The target is a winged helix-turn-helix transcriptional regulator from *Undibacterium*, and the binder is a 94-residue minibinder. Every structure and every binding outcome described here was computed by a model; none was measured in a laboratory.

Target sequence: MCRSVQDDSDLAYVALAKHFAMLAEPTRLRILYLLRDQELNVGALAQQCHCSQANISRHLHALTQHGMLRREARGNTVYYQAMDSSVYVLCTLACDKLSQQSQQQAALFGAVRPGAD

Starting binder, the first reference: GADDLIDEFIDIIKDDLTKEQRKKAKKYKKDNPKEFLKFIKNLVEEADEDETDEDIGDLLQFYIENHNGFDPKFSSKAKKKLATFARNVAKALA

Predicted structure:
């Protein structure tokens, strides 16, 4: 739990909820994943996410305003990168939990997962 | 046509741009008019019910930052005019 929750402020819960709501969108998670180890512009992100530039621009604007991305102008183009690694720690914990749940379901029903396929 | 729509866009924002920024914006529209108009069409069609005129204006400002490498600061009045313009463009291209 973040330290501000111990102060029992409704503002702390609202802020935490907004932070998770920012991440609760598949395209935003895809953008963050693509930016984990590289810098990309809007065009490249739209192409790799298979989204319109308008859709990507909305996500980038929201993520940047929330402090999750930083941007740098290089000539006539702007490149984006992750602000820091904290979001990837959160994602790793969530992915570990989801993998645990999937393995439990597969064991119960004998489901065969095709591995790489 | 597309040149008329791009001229209308520039006219809405011209008082919020420096002379250098006006030159960059005009050159970009000549180089990429189809992409810009497609962006505007998608922006309007993909808008959430909660998006305001100011939100649409902010996104158009953000687009220019992303494709021209400068940071314009549009007034609230310009952003509202841009939202009306964007809706007209989307209707015309539908």
């Amino acid at each position: 739990m973040c330290r501000s929750v111990q102060d029992d402020s409704d503002l702390a819960y609202v802020a935490l909820a907004k932070h998770f709501a920012m991440l609760a969108e598949p395209t935003r998670l895809r953008i963050l994943y693509l930016l984990r180890d590289q810098e990309l512009n809007v065009g490249a992100l739209a192409q790799q996410c298979h989204c319109s530039q308008a859709n990507i621009s909305r996500h980038l604007h929201a993520l940047t305003q929330h402090g999750m991305l930083r941007r740098e102008a290089r000539g006539n183009t702007v490149y984006y990168q992750a602000m820091d690694s904290s979001v990837y720690v959160l994602c790793t914990l969530a992915c570990d939990k989801l993998s645990q749940q999937s393995q439990q379901q597969a064991a119960l029903f004998g489901a065969v997962r095709p591995g790489a396929d | 046509g597309a040149d008329d729509l791009i001229d209308e866009f520039i006219d809405i924002i011209k008082d919020d741009l420096t002379k250098e920024q006006r030159k960059k914006a005009k050159k970009y529209k000549k180089d990429n008019p189809k992409e810009f108009l497609k962006f505007i069409k998608n922006l309007v069609e993909e808008a959430d019910e909660d998006e305001t005129d100011e939100d649409i204006g902010d996104l158009l400002q953000f687009y220019i930052e992303n494709h021209n490498g400068f940071d314009p600061k549009f007034s609230s009045k310009a952003k509202k005019k841009l939202a009306t313009f964007a809706r007209n463009v989307a209707k015309a291209l539908a």

### A47Y with E65D

Against the reference, A47Y with E65D was predicted to leave the binder a poorer one. Binder A47, in the loop after helix 3, only grazed target R58, and Y47 did no more. On helix 4, E65 had lain against target R71 and formed a salt bridge with it; D65 kept the salt bridge but lost the packing. The shorter acid probably covered less of R71, though the two swaps were not separated. The starting design remained the reference.

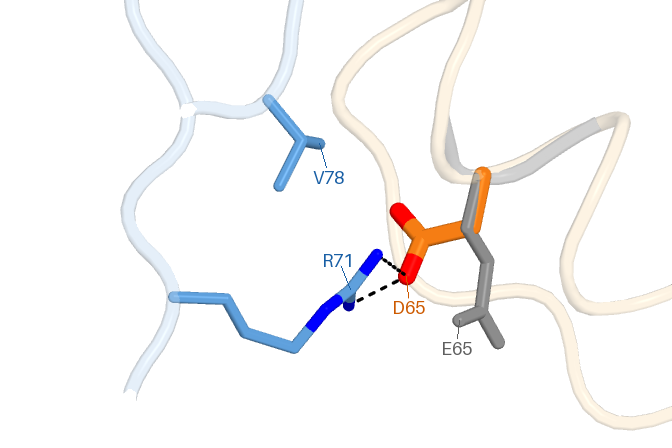
E65D beside target R71 and V78, with the old side chain gray, the new one orange and the target residues blue. Each close-up shows one of several predicted models, with close polar atoms joined by dashes; the text goes by what most predictions agree on, which may be fewer bonds.

### E51M with N68T

The binder with E51M and N68T was a much weaker predicted hit than the reference. E51, in the loop before helix 4, had packed on target R58 and paired with its charge. N68, at the end of helix 4, had joined target N76 backbone to backbone. The model could not place either replacement reliably. Methionine carries no charge to offer R58, a likely part of the loss, but the share due to N68T is unknown. The reference stood.

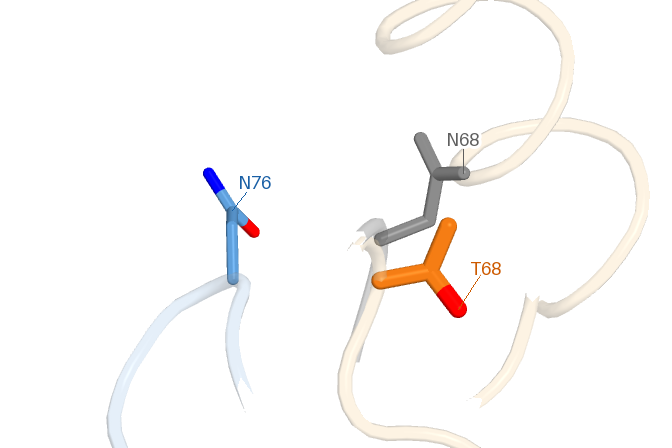
N68T near target N76.

### L59I with N66F

Were the binder to take on L59I and N66F, the predicted result would be a large loss of binding. Both positions lie on helix 4. L59 had packed on target R58 and H61; N66 had packed on V42 and Y80 and hydrogen-bonded to R71 and Y80. No dependable position emerged for either new side chain. Phenylalanine's side chain cannot replace those polar bonds, which may have contributed, but the pair leaves the blame unassigned. The starting design was kept.

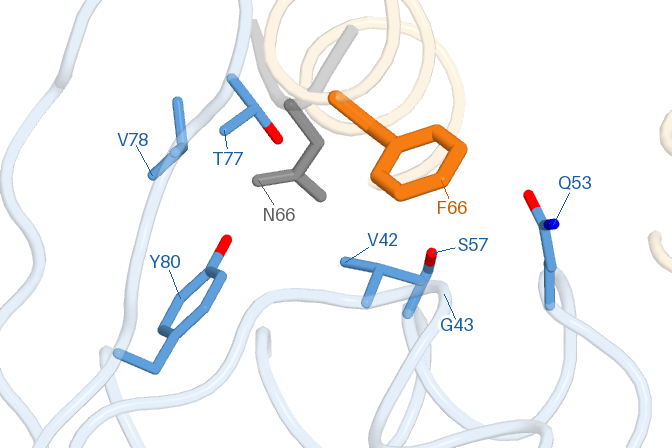
N66F among target residues including V42, R71's neighbor Y80, Q53 and T77.

### F62M with N66D

Predicted affinity class for F62M with N66D: improved. On helix 4, F62 had spread over target S57, L60, H61, R71 and Y80; M62 touched only L60 and H61. D66 kept the packing on V42 and Y80 and a hydrogen bond to Y80, added a salt bridge with R71, and hydrogen-bonded to T77 through its own backbone. Nearby, D58 now packed on H61 and L59 on S57. An acid facing arginine is a plausible source of the gain, though F62M came with it. This variant became the reference.

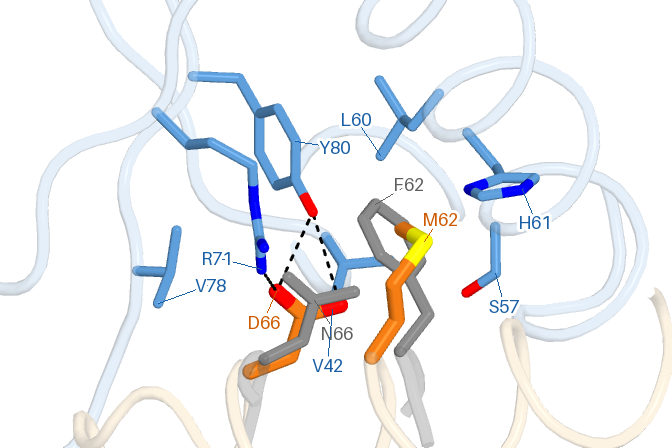
F62M and N66D with target residues including L60, H61, R71 and Y80.

### F39M with E51K

According to the structural model, F39M with E51K greatly decreased binding to the target. F39, on helix 3, had packed on target Q53, A54 and S57, while E51 held its salt bridge with R58. Neither new side chain settled into a trustworthy position. Lysine would set a positive charge near R58's own, a likely penalty, but the effect of F39M cannot be told apart from it. The reference was unchanged.

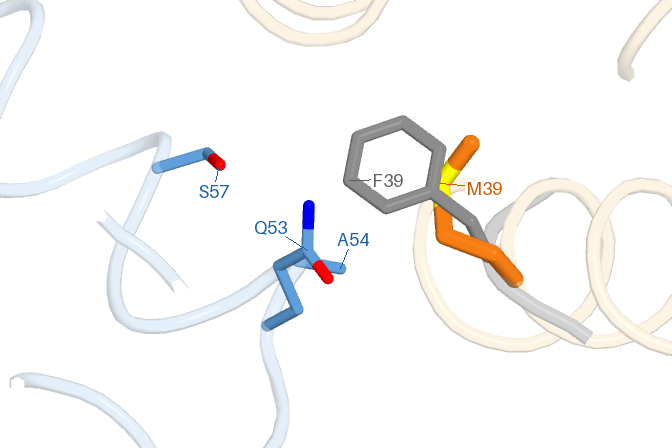
F39M laid onto the earlier design's pose, with target Q53, A54 and S57.

### L43W with D66L

Against the reference, L43W with D66L was predicted to make a far poorer binder. L43, on helix 3, had packed on target A54 and hydrogen-bonded to R58 through its backbone. D66 had held R71 by charge and Y80 by a hydrogen bond. The modelled placement of both replacements was too uncertain to read. Leucine can supply neither of D66's polar side-chain contacts, which may explain part of the drop; tryptophan's role is unresolved. The reference stayed.

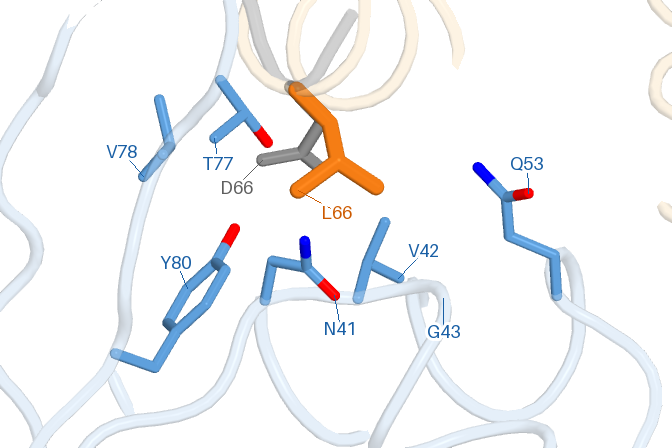
D66L laid onto the earlier design's pose, with target residues including V42, T77 and Y80.

### M62F with N68L

The binder with M62F and N68L was a weaker predicted hit than the reference. F62 regained contact with target R71 and Y80 while keeping L60 and H61. L68 preserved the backbone bond to N76, and D66 gained one to V78, also backbone to backbone. The only listed loss was L59's packing on S57. These contacts do not explain the decline: the larger aromatic touched more of the target without a predicted benefit. M62 and N68 were retained.

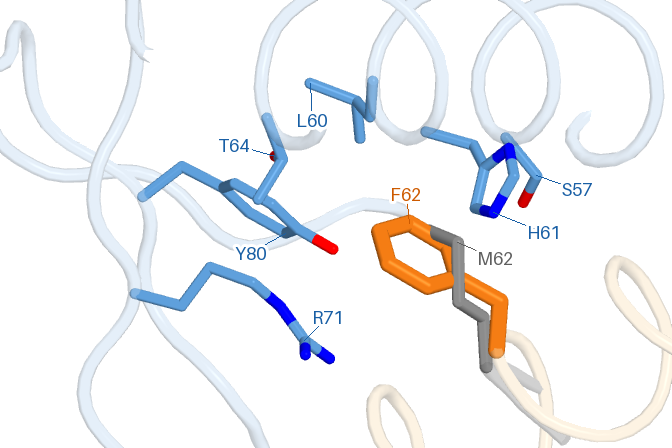
M62F with target residues including L60, H61, R71 and Y80.

### K24H with E51Y

Were the binder to take on K24H and E51Y, the predicted result would be a large loss of binding. K24, on helix 2, had hydrogen-bonded to target N76; H24 merely brushed it. Y51 still packed on R58 and hydrogen-bonded to it, but the salt bridge was gone. L43 also lost its contacts with A54 and R58. A neutral tyrosine seems an inadequate substitute for an acid beside arginine, although K24H may have added to the damage. The reference held.

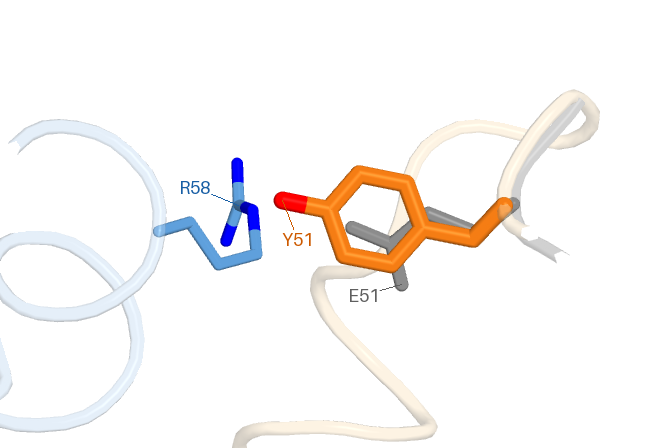
E51Y facing target R58.

### F39T with G69H

Predicted affinity class for F39T with G69H: severely compromised. F39 had packed on target Q53, A54 and S57. G69, in the loop after helix 4, had bonded to N76 backbone to backbone. The model gave no reliable placement for either new residue. Threonine is smaller and more polar than phenylalanine, so it likely offers less nonpolar cover, but G69H could equally have contributed. The reference was unchanged.

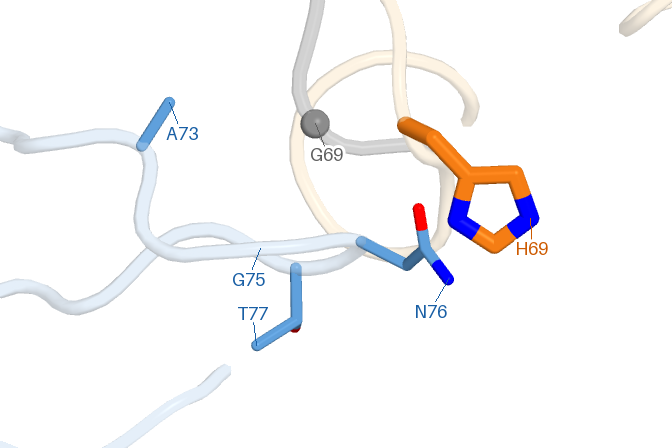
G69H laid onto the earlier design's pose, with target A73, G75, N76 and T77.

### F39R with L43F

According to the structural model, F39R with L43F left binding to the target about the same. R39 kept only the packing on target Q53. F43 packed on A54 and S57 and retained the backbone bond to R58. Y63 gained packing and a hydrogen bond at Q53, and D66 a backbone bond to V78, while D58 lost H61 and L59 lost S57. The larger F43 may have made up for the nonpolar cover lost at position 39. Without a gain, the pair was not carried forward.

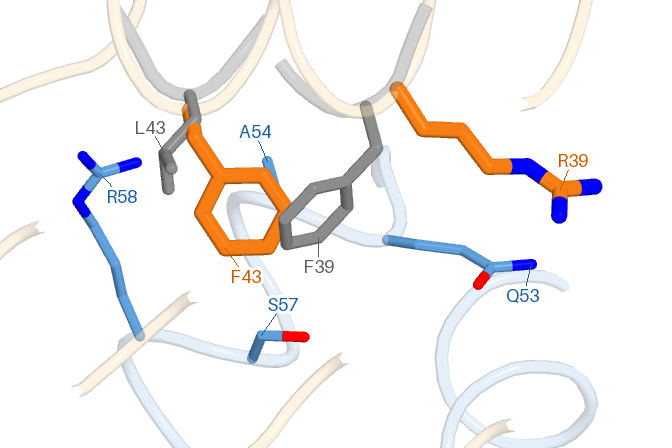
F39R and L43F with target Q53, A54, S57 and R58.

### D71E with P72S

Against the reference, D71E with P72S was predicted to leave a better binder. Both residues lie in the loop after helix 4, and neither had a steady target contact. E71 of the binder just reached R71 of the target; S72 touched nothing consistently. Meanwhile K24 and N68 lost their bonds to N76, and E65 lost its packing on R71. The listed contacts therefore do not account for the gain. The variant became the new reference.

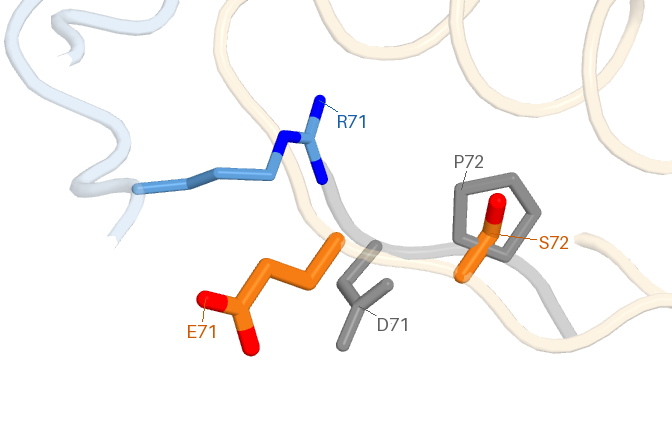
D71E and P72S near target R71.

### L59A with M62N

The binder with L59A and M62N was a far weaker predicted hit than the reference. L59 had packed on target S57, R58 and H61; A59 barely met S57. N62 packed on H61 and hydrogen-bonded to it, but lost L60. New contacts appeared elsewhere: K24 to the backbone of G75, L43 to R58, and N68 to N76. They did not rescue the prediction, probably because both swaps cut nonpolar surface. The reference stood.

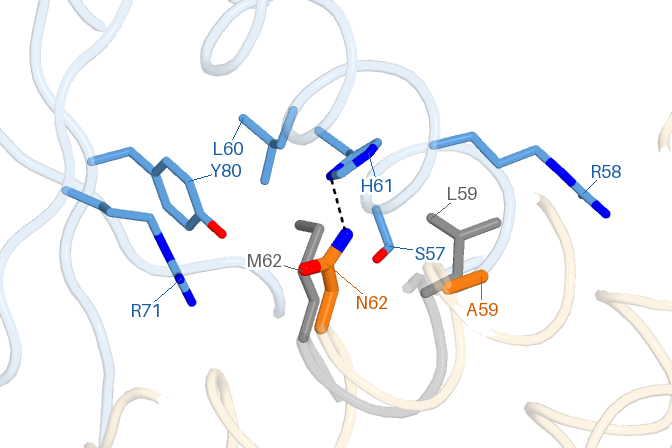
L59A and M62N with target residues including S57, R58, L60 and H61.

### D48P with D55E

Were the binder to take on D48P and D55E, the predicted result would be an improvement in binding. D48, in the loop after helix 3, had no steady contact; P48 packed on target R58. Position 55, on helix 4, touched nothing steadily before or after. L43 gained packing on R58, while E51 lost its own packing there. Proline's nonpolar surface may have helped, but D55E was not tested apart. This variant became the reference.

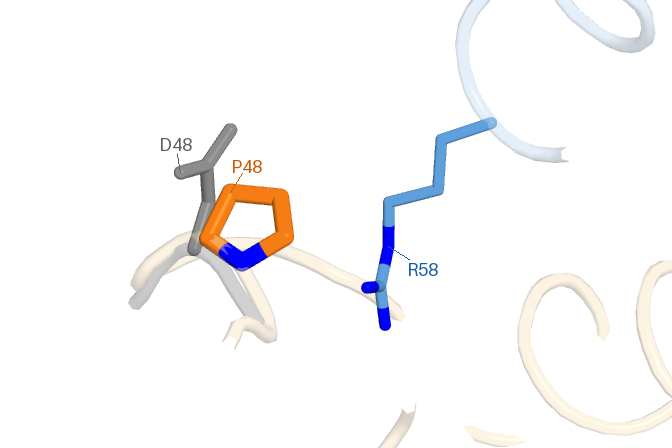
D48P beside target R58.

### F39L with G69Y

Predicted affinity class for F39L with G69Y: severely compromised. L39 kept target Q53 and A54 but lost S57. Y69 packed on N76 in place of G69's backbone bond. L43 also lost its packing on R58, and Y63 its packing on Q53. Leucine is nonpolar but smaller than phenylalanine and has no ring, which may account for its narrower reach; how much G69Y cost is unclear. The reference remained.

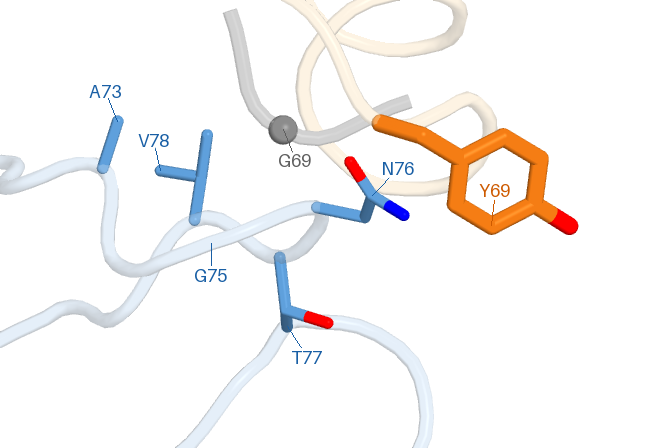
G69Y with target residues including G75, N76 and T77.

### K38Q with Y63F

According to the structural model, K38Q with Y63F left binding to the target about the same. K38, on helix 3, had no steady contact, and neither did Q38. Y63, on helix 4, had packed on target Q53, which F63 scarcely reached. Y63's hydroxyl had no listed bond in the reference, so its removal plausibly cost little. The reference was kept.

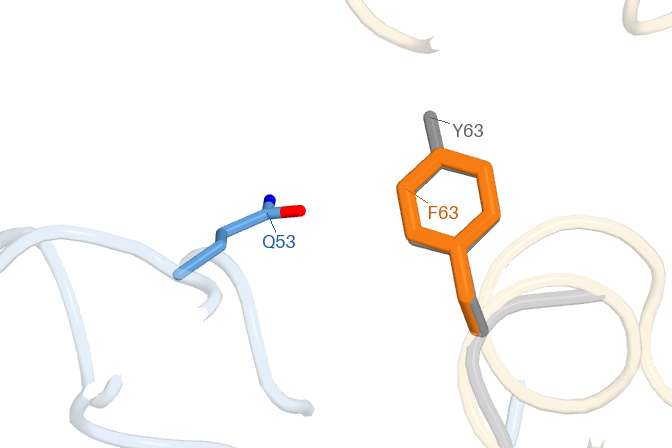
Y63F near target Q53.

### L43N with G69I

Against the reference, L43N with G69I was predicted to make a far poorer binder. N43 kept the backbone bond to target R58 and added a side-chain one, but lost the packing on A54 and R58. I69 had no steady contact, so the backbone bond to N76 disappeared. N68 packed on N76, while Y63 and H67 lost their packing on Q53. Polar asparagine probably replaces leucine's nonpolar surface poorly, though G69I clouds the reading. The reference did not change.

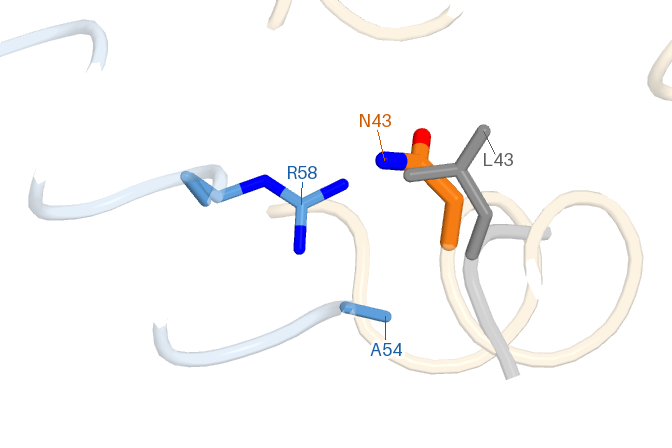
L43N with target A54 and R58.

### The final design

The best design overall was the variant that introduced D48P and D55E, which also carried F62M, N66D, D71E and P72S. It was predicted to bind far better than the starting design.

Final binder: GADDLIDEFIDIIKDDLTKEQRKKAKKYKKDNPKEFLKFIKNLVEEAPEDETDEEIGDLLQMYIEDHNGFESKFSSKAKKKLATFARNVAKALA

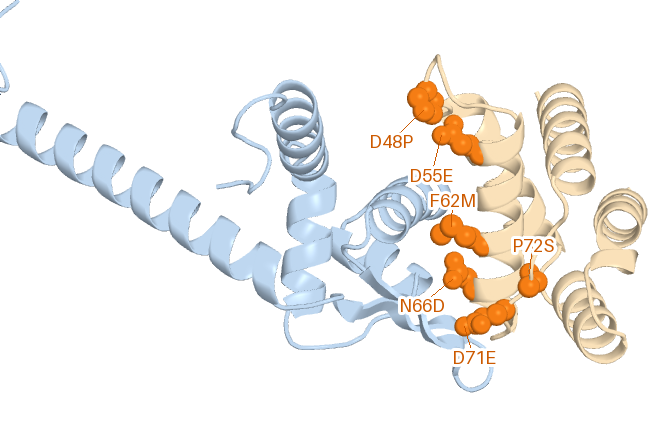
The whole final complex, with the target pale blue, the binder pale orange and the side chains changed from the start shown as orange spheres.

### What this target wants from a binder

The predictions favor nonpolar side chains from helices 3 and 4 against the target's Q53–H61 stretch. At 39, phenylalanine is the safest choice: methionine, threonine and leucine all appeared in far poorer variants, while arginine was tolerated alongside L43F. Position 43 favors leucine, with phenylalanine possible; tryptophan and asparagine appeared in large losses. Leucine at 59 and methionine at 62 are also favored, though every test there was paired.

Target arginines favor acids: glutamate at 51 for R58, and aspartate at 66 for R71, where it also meets Y80. Methionine, lysine or tyrosine at 51, and phenylalanine or leucine at 66, are best avoided. Glutamate at 65 looks preferable to aspartate, with less certainty.

Near N76, glycine at 69 is the cautious choice. Histidine, tyrosine and isoleucine there all accompanied large losses, but always beside a swap at 39 or 43. Finally, loop positions with little contact deserve attention: the changes at 48 and 55, and at 71 and 72, came with predicted gains that contacts explain only partly or not at all.